# Mutating a nanobody against a GGDEF domain-containing protein

The target is a GGDEF domain-containing protein from Lactococcus formosensis.

Target sequence: MSFFDIDNFKHINDHYGHSLGDYVLKEICVLIKKHLRETGENGQLFRYGGDEFFLLFRNRKGEEVRDIMELIAKQISGCVFQASSNTIKTSISVGVVEITDKVTRDQAIYRVDKHLYIAKENGKNQVYFK

Starting nanobody, numbered sequentially: QVQLVESGGGSVQAGGSLRLSCAASGKTDYLFAMGWFRQAPGKEREGVAALRPGSRKTYYADSVKGRFTVSLDNAKNTVYLQMNSLKPEDTALYYCAAVNPLIRNFFAVSNYAYWGQGTQVTVSA

The two are predicted to dock like this:
Amino acid sequence: MSFFDIDNFKHINDHYGHSLGDYVLKEICVLIKKHLRETGENGQLFRYGGDEFFLLFRNRKGEEVRDIMELIAKQISGCVFQASSNTIKTSISVGVVEITDKVTRDQAIYRVDKHLYIAKENGKNQVYFK
Amino acid sequence: QVQLVESGGGSVQAGGSLRLSCAASGKTDYLFAMGWFRQAPGKEREGVAALRPGSRKTYYADSVKGRFTVSLDNAKNTVYLQMNSLKPEDTALYYCAAVNPLIRNFFAVSNYAYWGQGTQVTVSA
């Protein structure tokens, strides 16, 4: 399981307005879904709220999810989002946890939320898995 | 289970400040959200501020935004509410609340499973 948000999304909304912020959100989702389709990964994308998302993978170890999310994060940070006369660059920060039969749903959500925080504290635009 | 104990309430003149504390004990390592609610006499309990202990993300009601700050001391399992520029309208019984499962509305009373007994805040004109 991974949990991520868009780095500096408040700044994007404040500087470019909510319409362009919503555009960037939509384009990031399109990019992620395209990546999953092209690589054959079974990830399911869920919006938690605002700019926060879960990406769930079946039958994947935590290290495998980390590696997948590192590729996705690199692709997003390398992308230029063109909207009207504006060019926007951003990135995502990602927390990853492995779901096992020894981990409750509430434990996994708490840990992935904490791992997202660590990724941001370590400088953003990265994946944290431990 | 989770036990919550509020402290720091009192009386203050308008424009003053107070800091509320909520000490959490028990199975606190899996709390998704902690929040502050308040209830004035004859009114319904309303959300004031909340945070996610994991991500440290914070949420504020419009009526307190810019005046109140919620924070967490993980080492002490304690959530604080710093209340500045207090108004008579802030007079209420203040409750700490917590929940394990993921929630979306941080100010819905029905989303929270654990509650403190409250601490009184009185702001005089």

All structures and binding effects here are computed predictions, presumably sensible guesses but not measurements.

## 1. R52K+G54D+P101R+I103T

In the binder's CDR2, R52 forms salt bridges with target E52 and D113, and G54 grazes a target helix. In CDR3, P101 brushes target D106 and I103 makes a backbone hydrogen bond to target Y48. What does R52K+G54D+P101R+I103T do?

Predicted affinity falls sharply, and the starting design stays. No reliable pose emerges. Lysine may bridge two acids less well than arginine, and aspartate may repel target D113, but neither mutation is isolated.

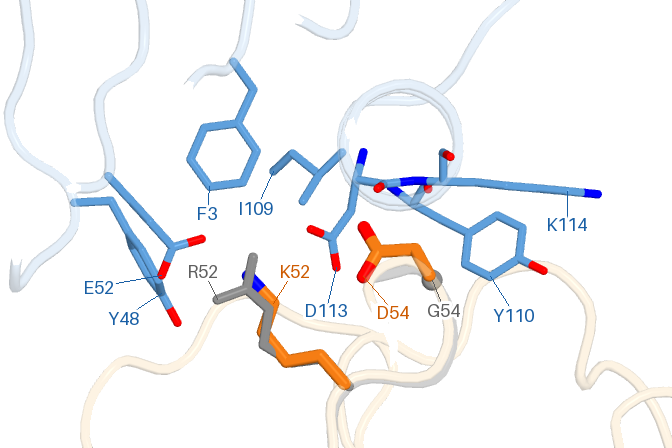
R52K and G54D, overlaid on the earlier pose near target E52 and D113, with old side chains gray, new ones orange and target residues blue. These views use one predicted model apiece and draw its polar contacts as dashes; some don't hold up in repeat predictions, and the text doesn't count them.

## 2. R56S+P101I

Binder R56, in CDR2, lies against target Y117, while P101 only skims target D106. How does R56S+P101I fare?

It is predicted to bind worse and is dropped. S56 has no lasting contact, and I101 still skims D106. Binder N100 gains a hydrogen bond to target D106, but S55 loses its backbone bond to target D113. Uncovering Y117 may contribute to the loss.

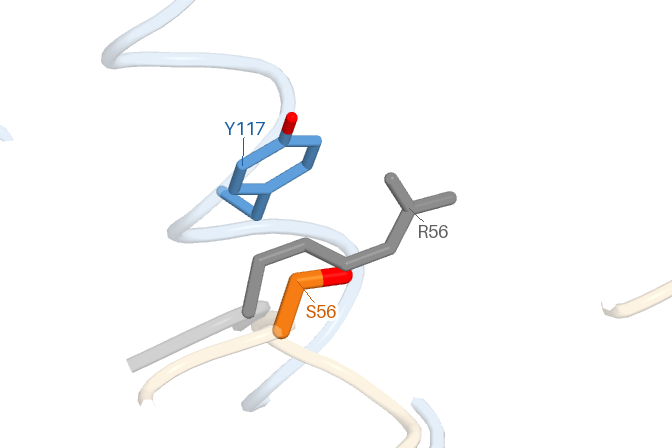
R56S beside target Y117.

## 3. D29E+A108S

Binder D29, in CDR1, grazes target Y110, and A108, in CDR3, has no steady partner. Does D29E+A108S matter?

Predicted binding is about the same, so neither mutation is kept. Neither new residue holds a contact, which probably explains the indifference.

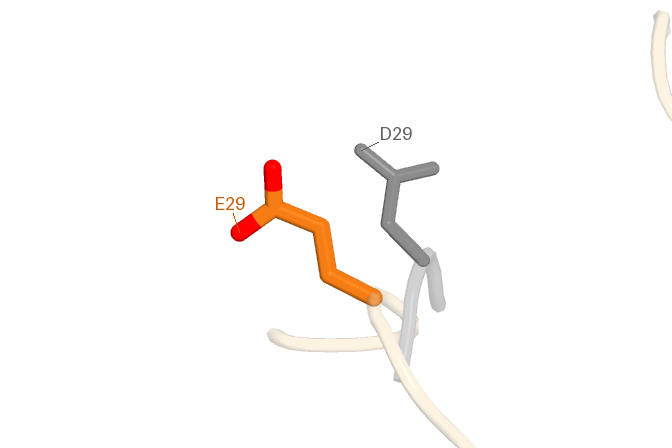
D29E, with no target residue close enough to draw.

## 4. D29F

What if D29F replaces that same acid, at the edge of target Y110, with an aromatic ring?

Again predicted affinity hardly moves, and the starting design stays. F29 finds no steady contact, and binder Y30 loses its hydrogen bond to target Q107. Position 29 seems too peripheral for its chemistry to matter.

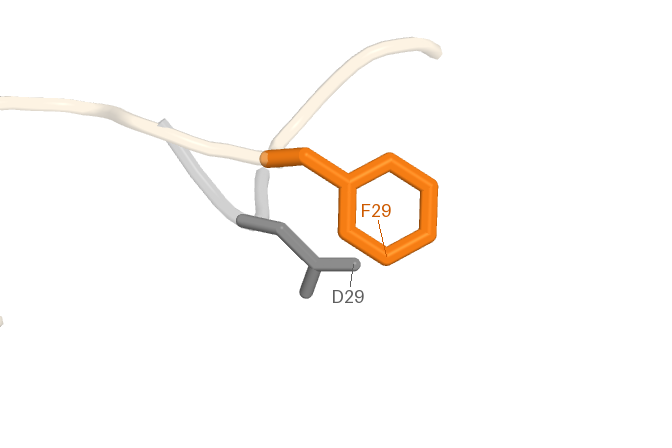
D29F, with no target residue in drawing range.

## 5. R56Y+A113S

Binder R56 rests on target Y117, whereas binder A113, in CDR3, makes no stable contact. What follows from R56Y+A113S?

This mutant is predicted to bind better and becomes the best design so far. Y56 still rests on Y117, and S113 has no regular partner. Binder S55 loses its backbone bond to target D113, and K57 its salt bridge to target D5. Pairing two aromatic rings may outweigh these losses, though the mutations are not tested separately.

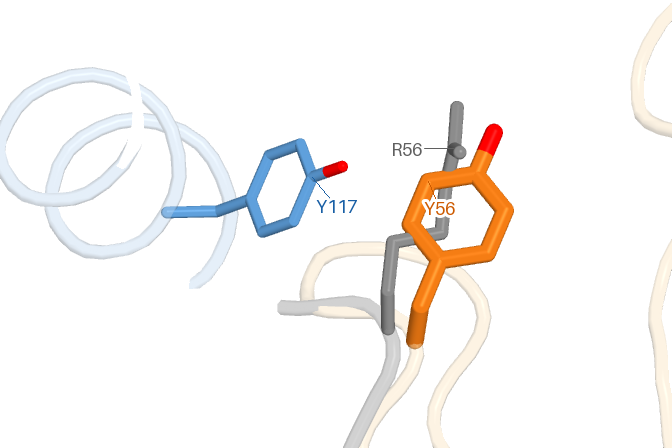
R56Y next to target Y117.

## 6. G54A

Binder G54 only brushes Y110, D113, K114 and Y117 on the target helix. What does adding a methyl group with G54A do?

Predicted affinity rises greatly, and the mutation is carried forward. A54 nestles against target Y110, D113 and K114, and binder S55 now meets target Y117. The methyl probably fills a small hollow, and alanine may also steady the loop, being less flexible than glycine.

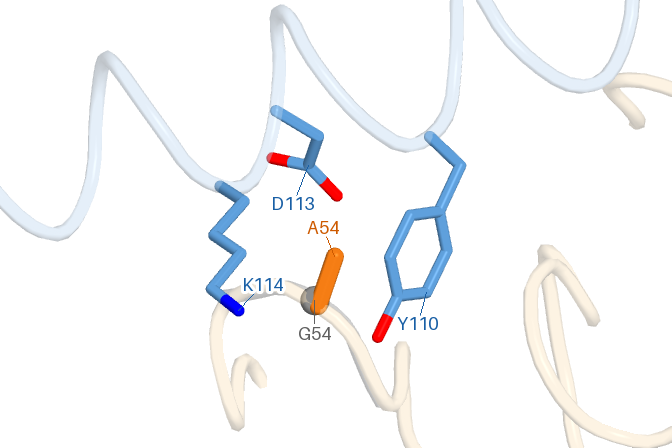
G54A among target Y110, D113 and K114.

## 7. D29E+P53V+A54G+Y56R

Binder D29 and P53 graze target Y110, A54 sits against the helix, and Y56 contacts target Y117. How does D29E+P53V+A54G+Y56R compare?

It is predicted to bind far worse and is discarded. V53 presses on Y110, E29 grazes it and R56 reaches Y117, but G54 barely meets the helix. Undoing the earlier CDR2 mutations, especially the alanine, is the likely cause.

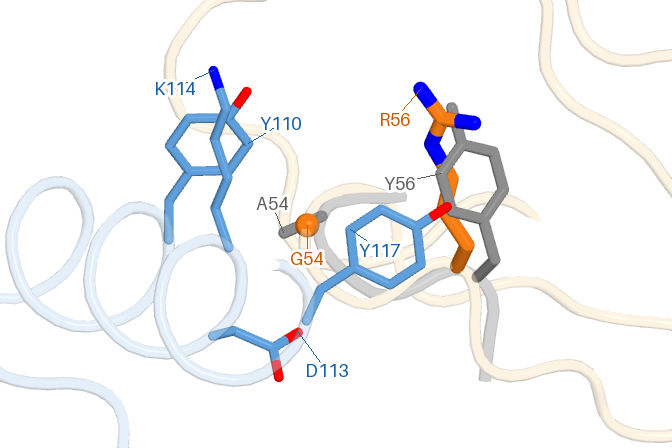
A54G and Y56R with target Y110, D113, K114 and Y117.

## 8. P53V

Binder P53, in CDR2, lightly touches target Y110. What does P53V do alone?

It is expected to make little difference and is not kept. Valine also touches Y110 only lightly, while binder F32 loses contact with target Y48. The loop apparently does not need proline's rigidity.

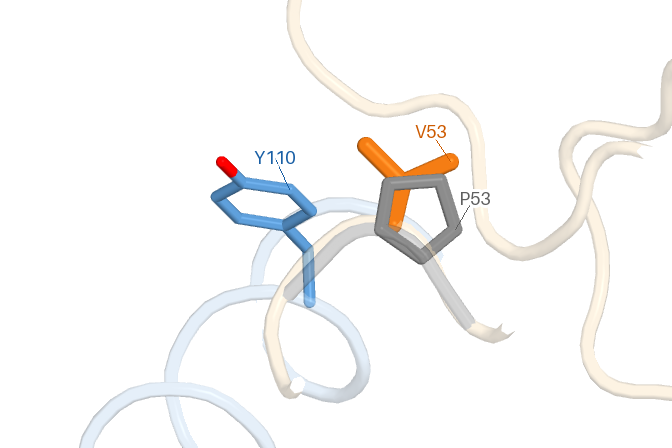
P53V near target Y110.

## 9. Y30D+F32G+A54L+R104N

In CDR1, Y30 leans on target Q107 and Y110, and F32 on target Y48 and I109. Binder A54 fits against the helix, and R104, in CDR3, hydrogen-bonds to the backbone of target R47 and Y48. What comes of Y30D+F32G+A54L+R104N?

The set is expected to hurt badly and is rejected. Without a trustworthy pose, the reasons are tentative: two aromatic rings vanish, leucine may crowd the helix, and asparagine lacks arginine's reach.

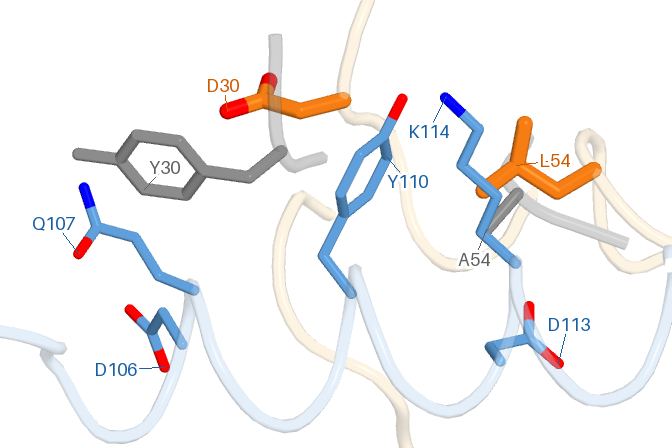
A54L and Y30D with target Q107, Y110, D113 and K114.

## 10. F32P

Binder F32 lies against target Y48 and I109. How does F32P affect binding?

Predicted affinity drops steeply, so phenylalanine stays. P32 scarcely reaches target D106 and I109, although binder R52 gains contact with target F3. Proline probably leaves hydrophobic surface uncovered and may distort CDR1.

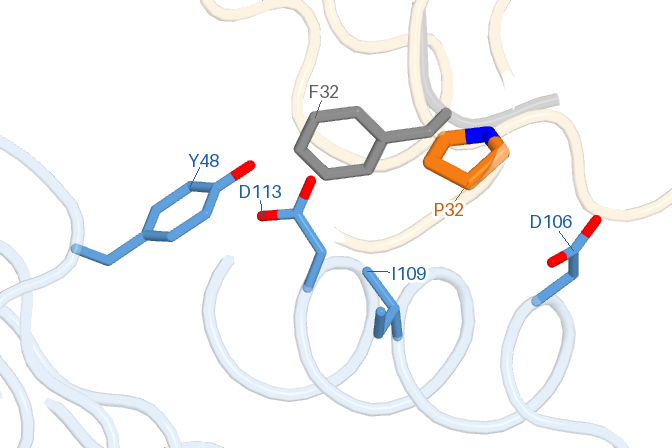
F32P with target Y48, D106 and I109.

## 11. L31F

Binder L31, in CDR1, skims target Y110. What does the larger ring of L31F change?

Predicted binding holds level, and leucine stays. F31 likewise only skims Y110, suggesting that its extra bulk is not buried at the interface.

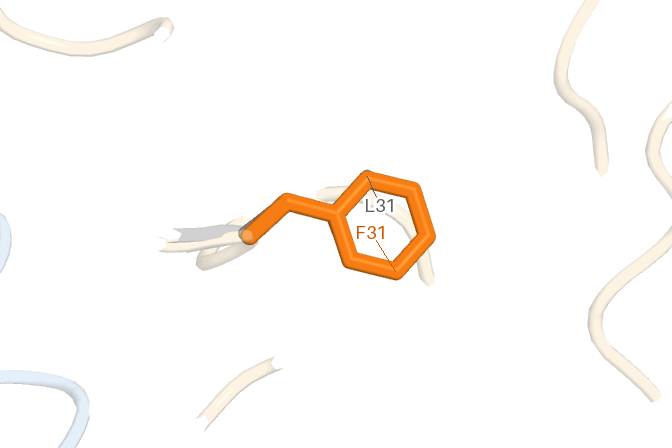
L31F, with no target residue near enough to show.

## 12. Y30D+K57R+Y59P+L102G

Binder Y30 contacts target Q107 and Y110. In CDR2, K57 forms a salt bridge with target E52, which Y59 grazes. In CDR3, L102 sits among target Y48, F54 and I109. What about Y30D+K57R+Y59P+L102G?

This mutant is predicted to bind much worse and is set aside. It cannot be placed with confidence. Arginine preserves the charge, so likelier causes are the lost bulk at 30 and 102 or backbone strain from proline.

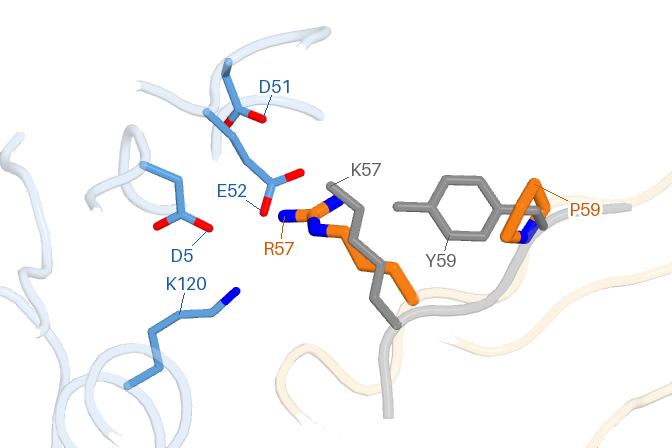
K57R and Y59P, overlaid on the earlier pose near target D5, D51 and E52.

## 13. R52K+Y59W+P101R+F106L

Binder R52 pairs with target E52 and D113. Binder Y59, P101 and F106 brush target E52, D106 and Y48, respectively. Where does R52K+Y59W+P101R+F106L lead?

Predicted affinity falls a long way, and nothing is kept. K52 loses both salt bridges, instead touching and hydrogen-bonding to target Y48. W59 and L106 hold no contact, while R101 still brushes D106. Arginine's broad charged group probably spans the two acids better, though the other mutations may share the blame.

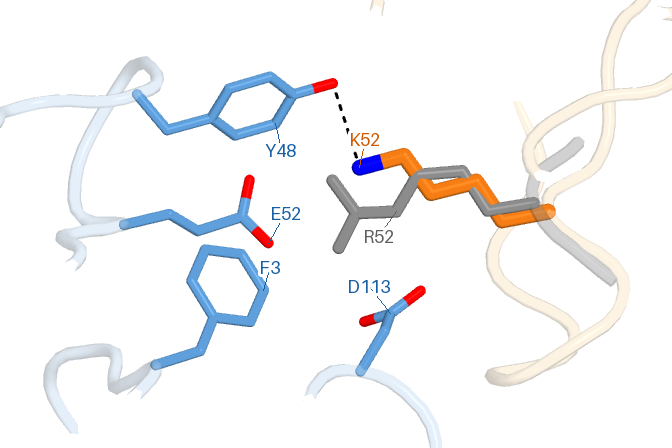
R52K with target F3, Y48, E52 and D113.

## 14. A54V+R104P

Binder A54 meets target Y110, D113 and K114, and R104 bonds to the backbone of target R47 and Y48. What is the effect of A54V+R104P?

The pair is expected to hurt severely and is dropped. No dependable pose is found. Proline cannot donate arginine's hydrogen bonds, and branched valine may be too wide for the helix contact.

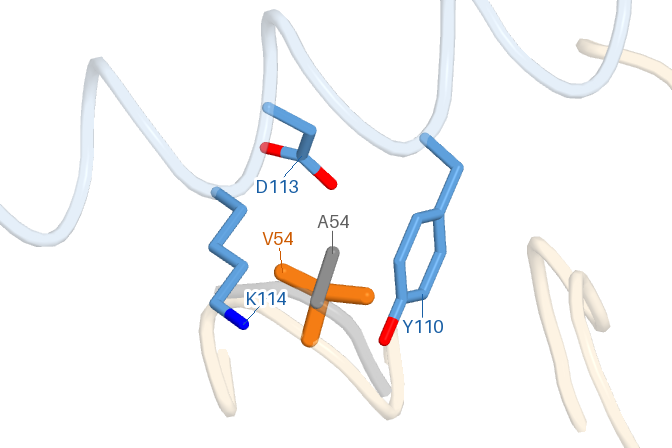
A54V with target Y110, D113 and K114.

## 15. P53V+N100H+L102I+N111S

Binder P53 grazes target Y110. In CDR3, N100 grazes target D106, L102 contacts target Y48, F54 and I109, and N111 has no steady partner. How does P53V+N100H+L102I+N111S fare?

It is predicted to bind better and becomes the best design so far. V53 now rests on Y110, I102 keeps leucine's partners, and H100 and S111 remain marginal. Binder S55 shifts its packing from target Y117 to D113, and F32 leaves target Y48. Isoleucine may fit the hydrophobic patch better. P53V alone is neutral, so the gain probably involves its companions.

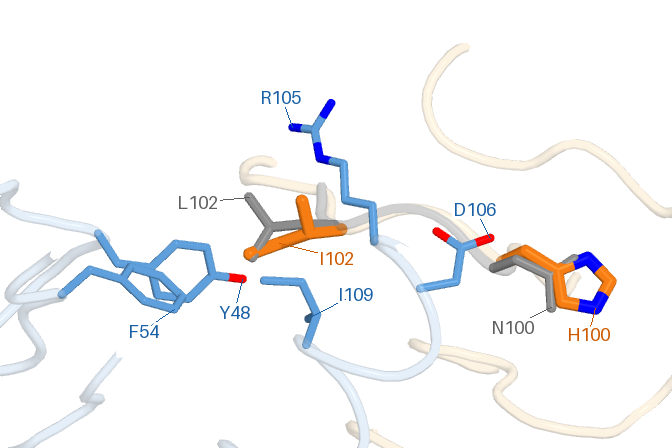
L102I and N100H with target Y48, F54, D106 and I109.

## 16. A54P

Binder A54 is tucked against target Y110, D113 and K114. What happens with A54P?

Predicted affinity falls, so alanine stays. Proline keeps the same partners, but binder S55 no longer presses against target D113. The ring may constrain the loop into a poorer fit.

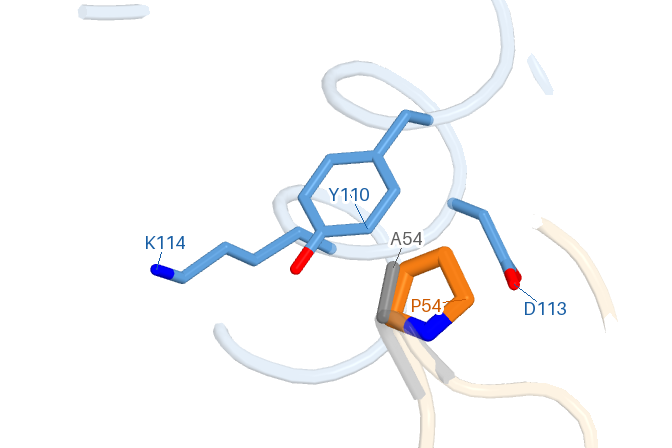
A54P beside target Y110, D113 and K114.

## 17. Y56T

Binder Y56 lies on target Y117. What does shrinking it with Y56T do?

Predicted binding is essentially unchanged, and tyrosine is retained. T56 hardly reaches Y117, but binder S55 shifts its packing there from target D113, perhaps compensating.

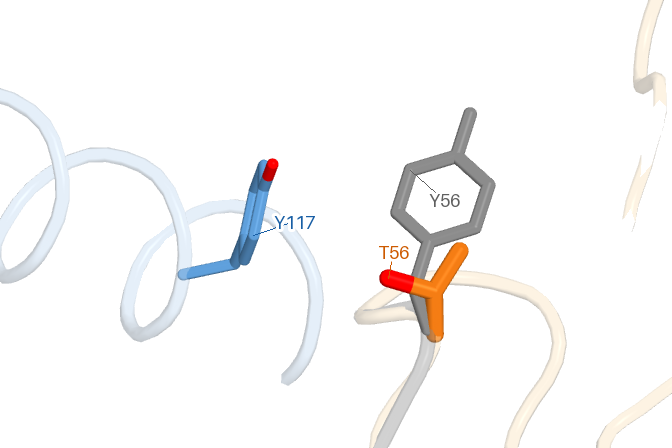
Y56T near target Y117.

## What this target wants from a binder

The overall best is mutant 15, carrying P53V+G54A+R56Y+N100H+L102I+N111S+A113S. It is predicted to bind far better than the start, with a confidently modelled interface.

Final sequence: QVQLVESGGGSVQAGGSLRLSCAASGKTDYLFAMGWFRQAPGKEREGVAALRVASYKTYYADSVKGRFTVSLDNAKNTVYLQMNSLKPEDTALYYCAAVHPIIRNFFAVSSYSYWGQGTQVTVSA

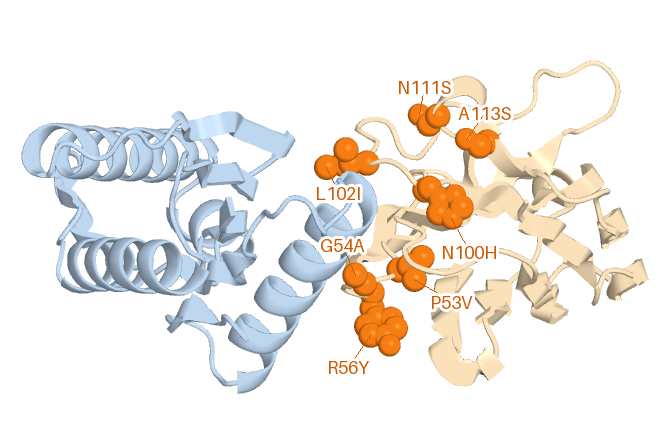
The final complex, with the target pale blue, the binder pale orange and mutated side chains as orange spheres.

The predictions most clearly favor alanine at binder position 54, against the target helix, and phenylalanine at 32, against target I109. Combined mutations give less direct support for arginine at 52 between target E52 and D113, a branched hydrophobic residue at 102, arginine at 104 to reach the target backbone, and tyrosine at 30. Binder K57 adds a salt bridge, and I103 a backbone hydrogen bond.

Binder positions 29, 31 and 53 tolerate the replacements tried, and 56 accepts tyrosine or threonine. The predictions disfavor glycine or proline at 54 and proline at 32. Valine or leucine at 54, lysine at 52 and smaller residues at 30, 102 or 104 also look risky, though each appears only alongside other mutations.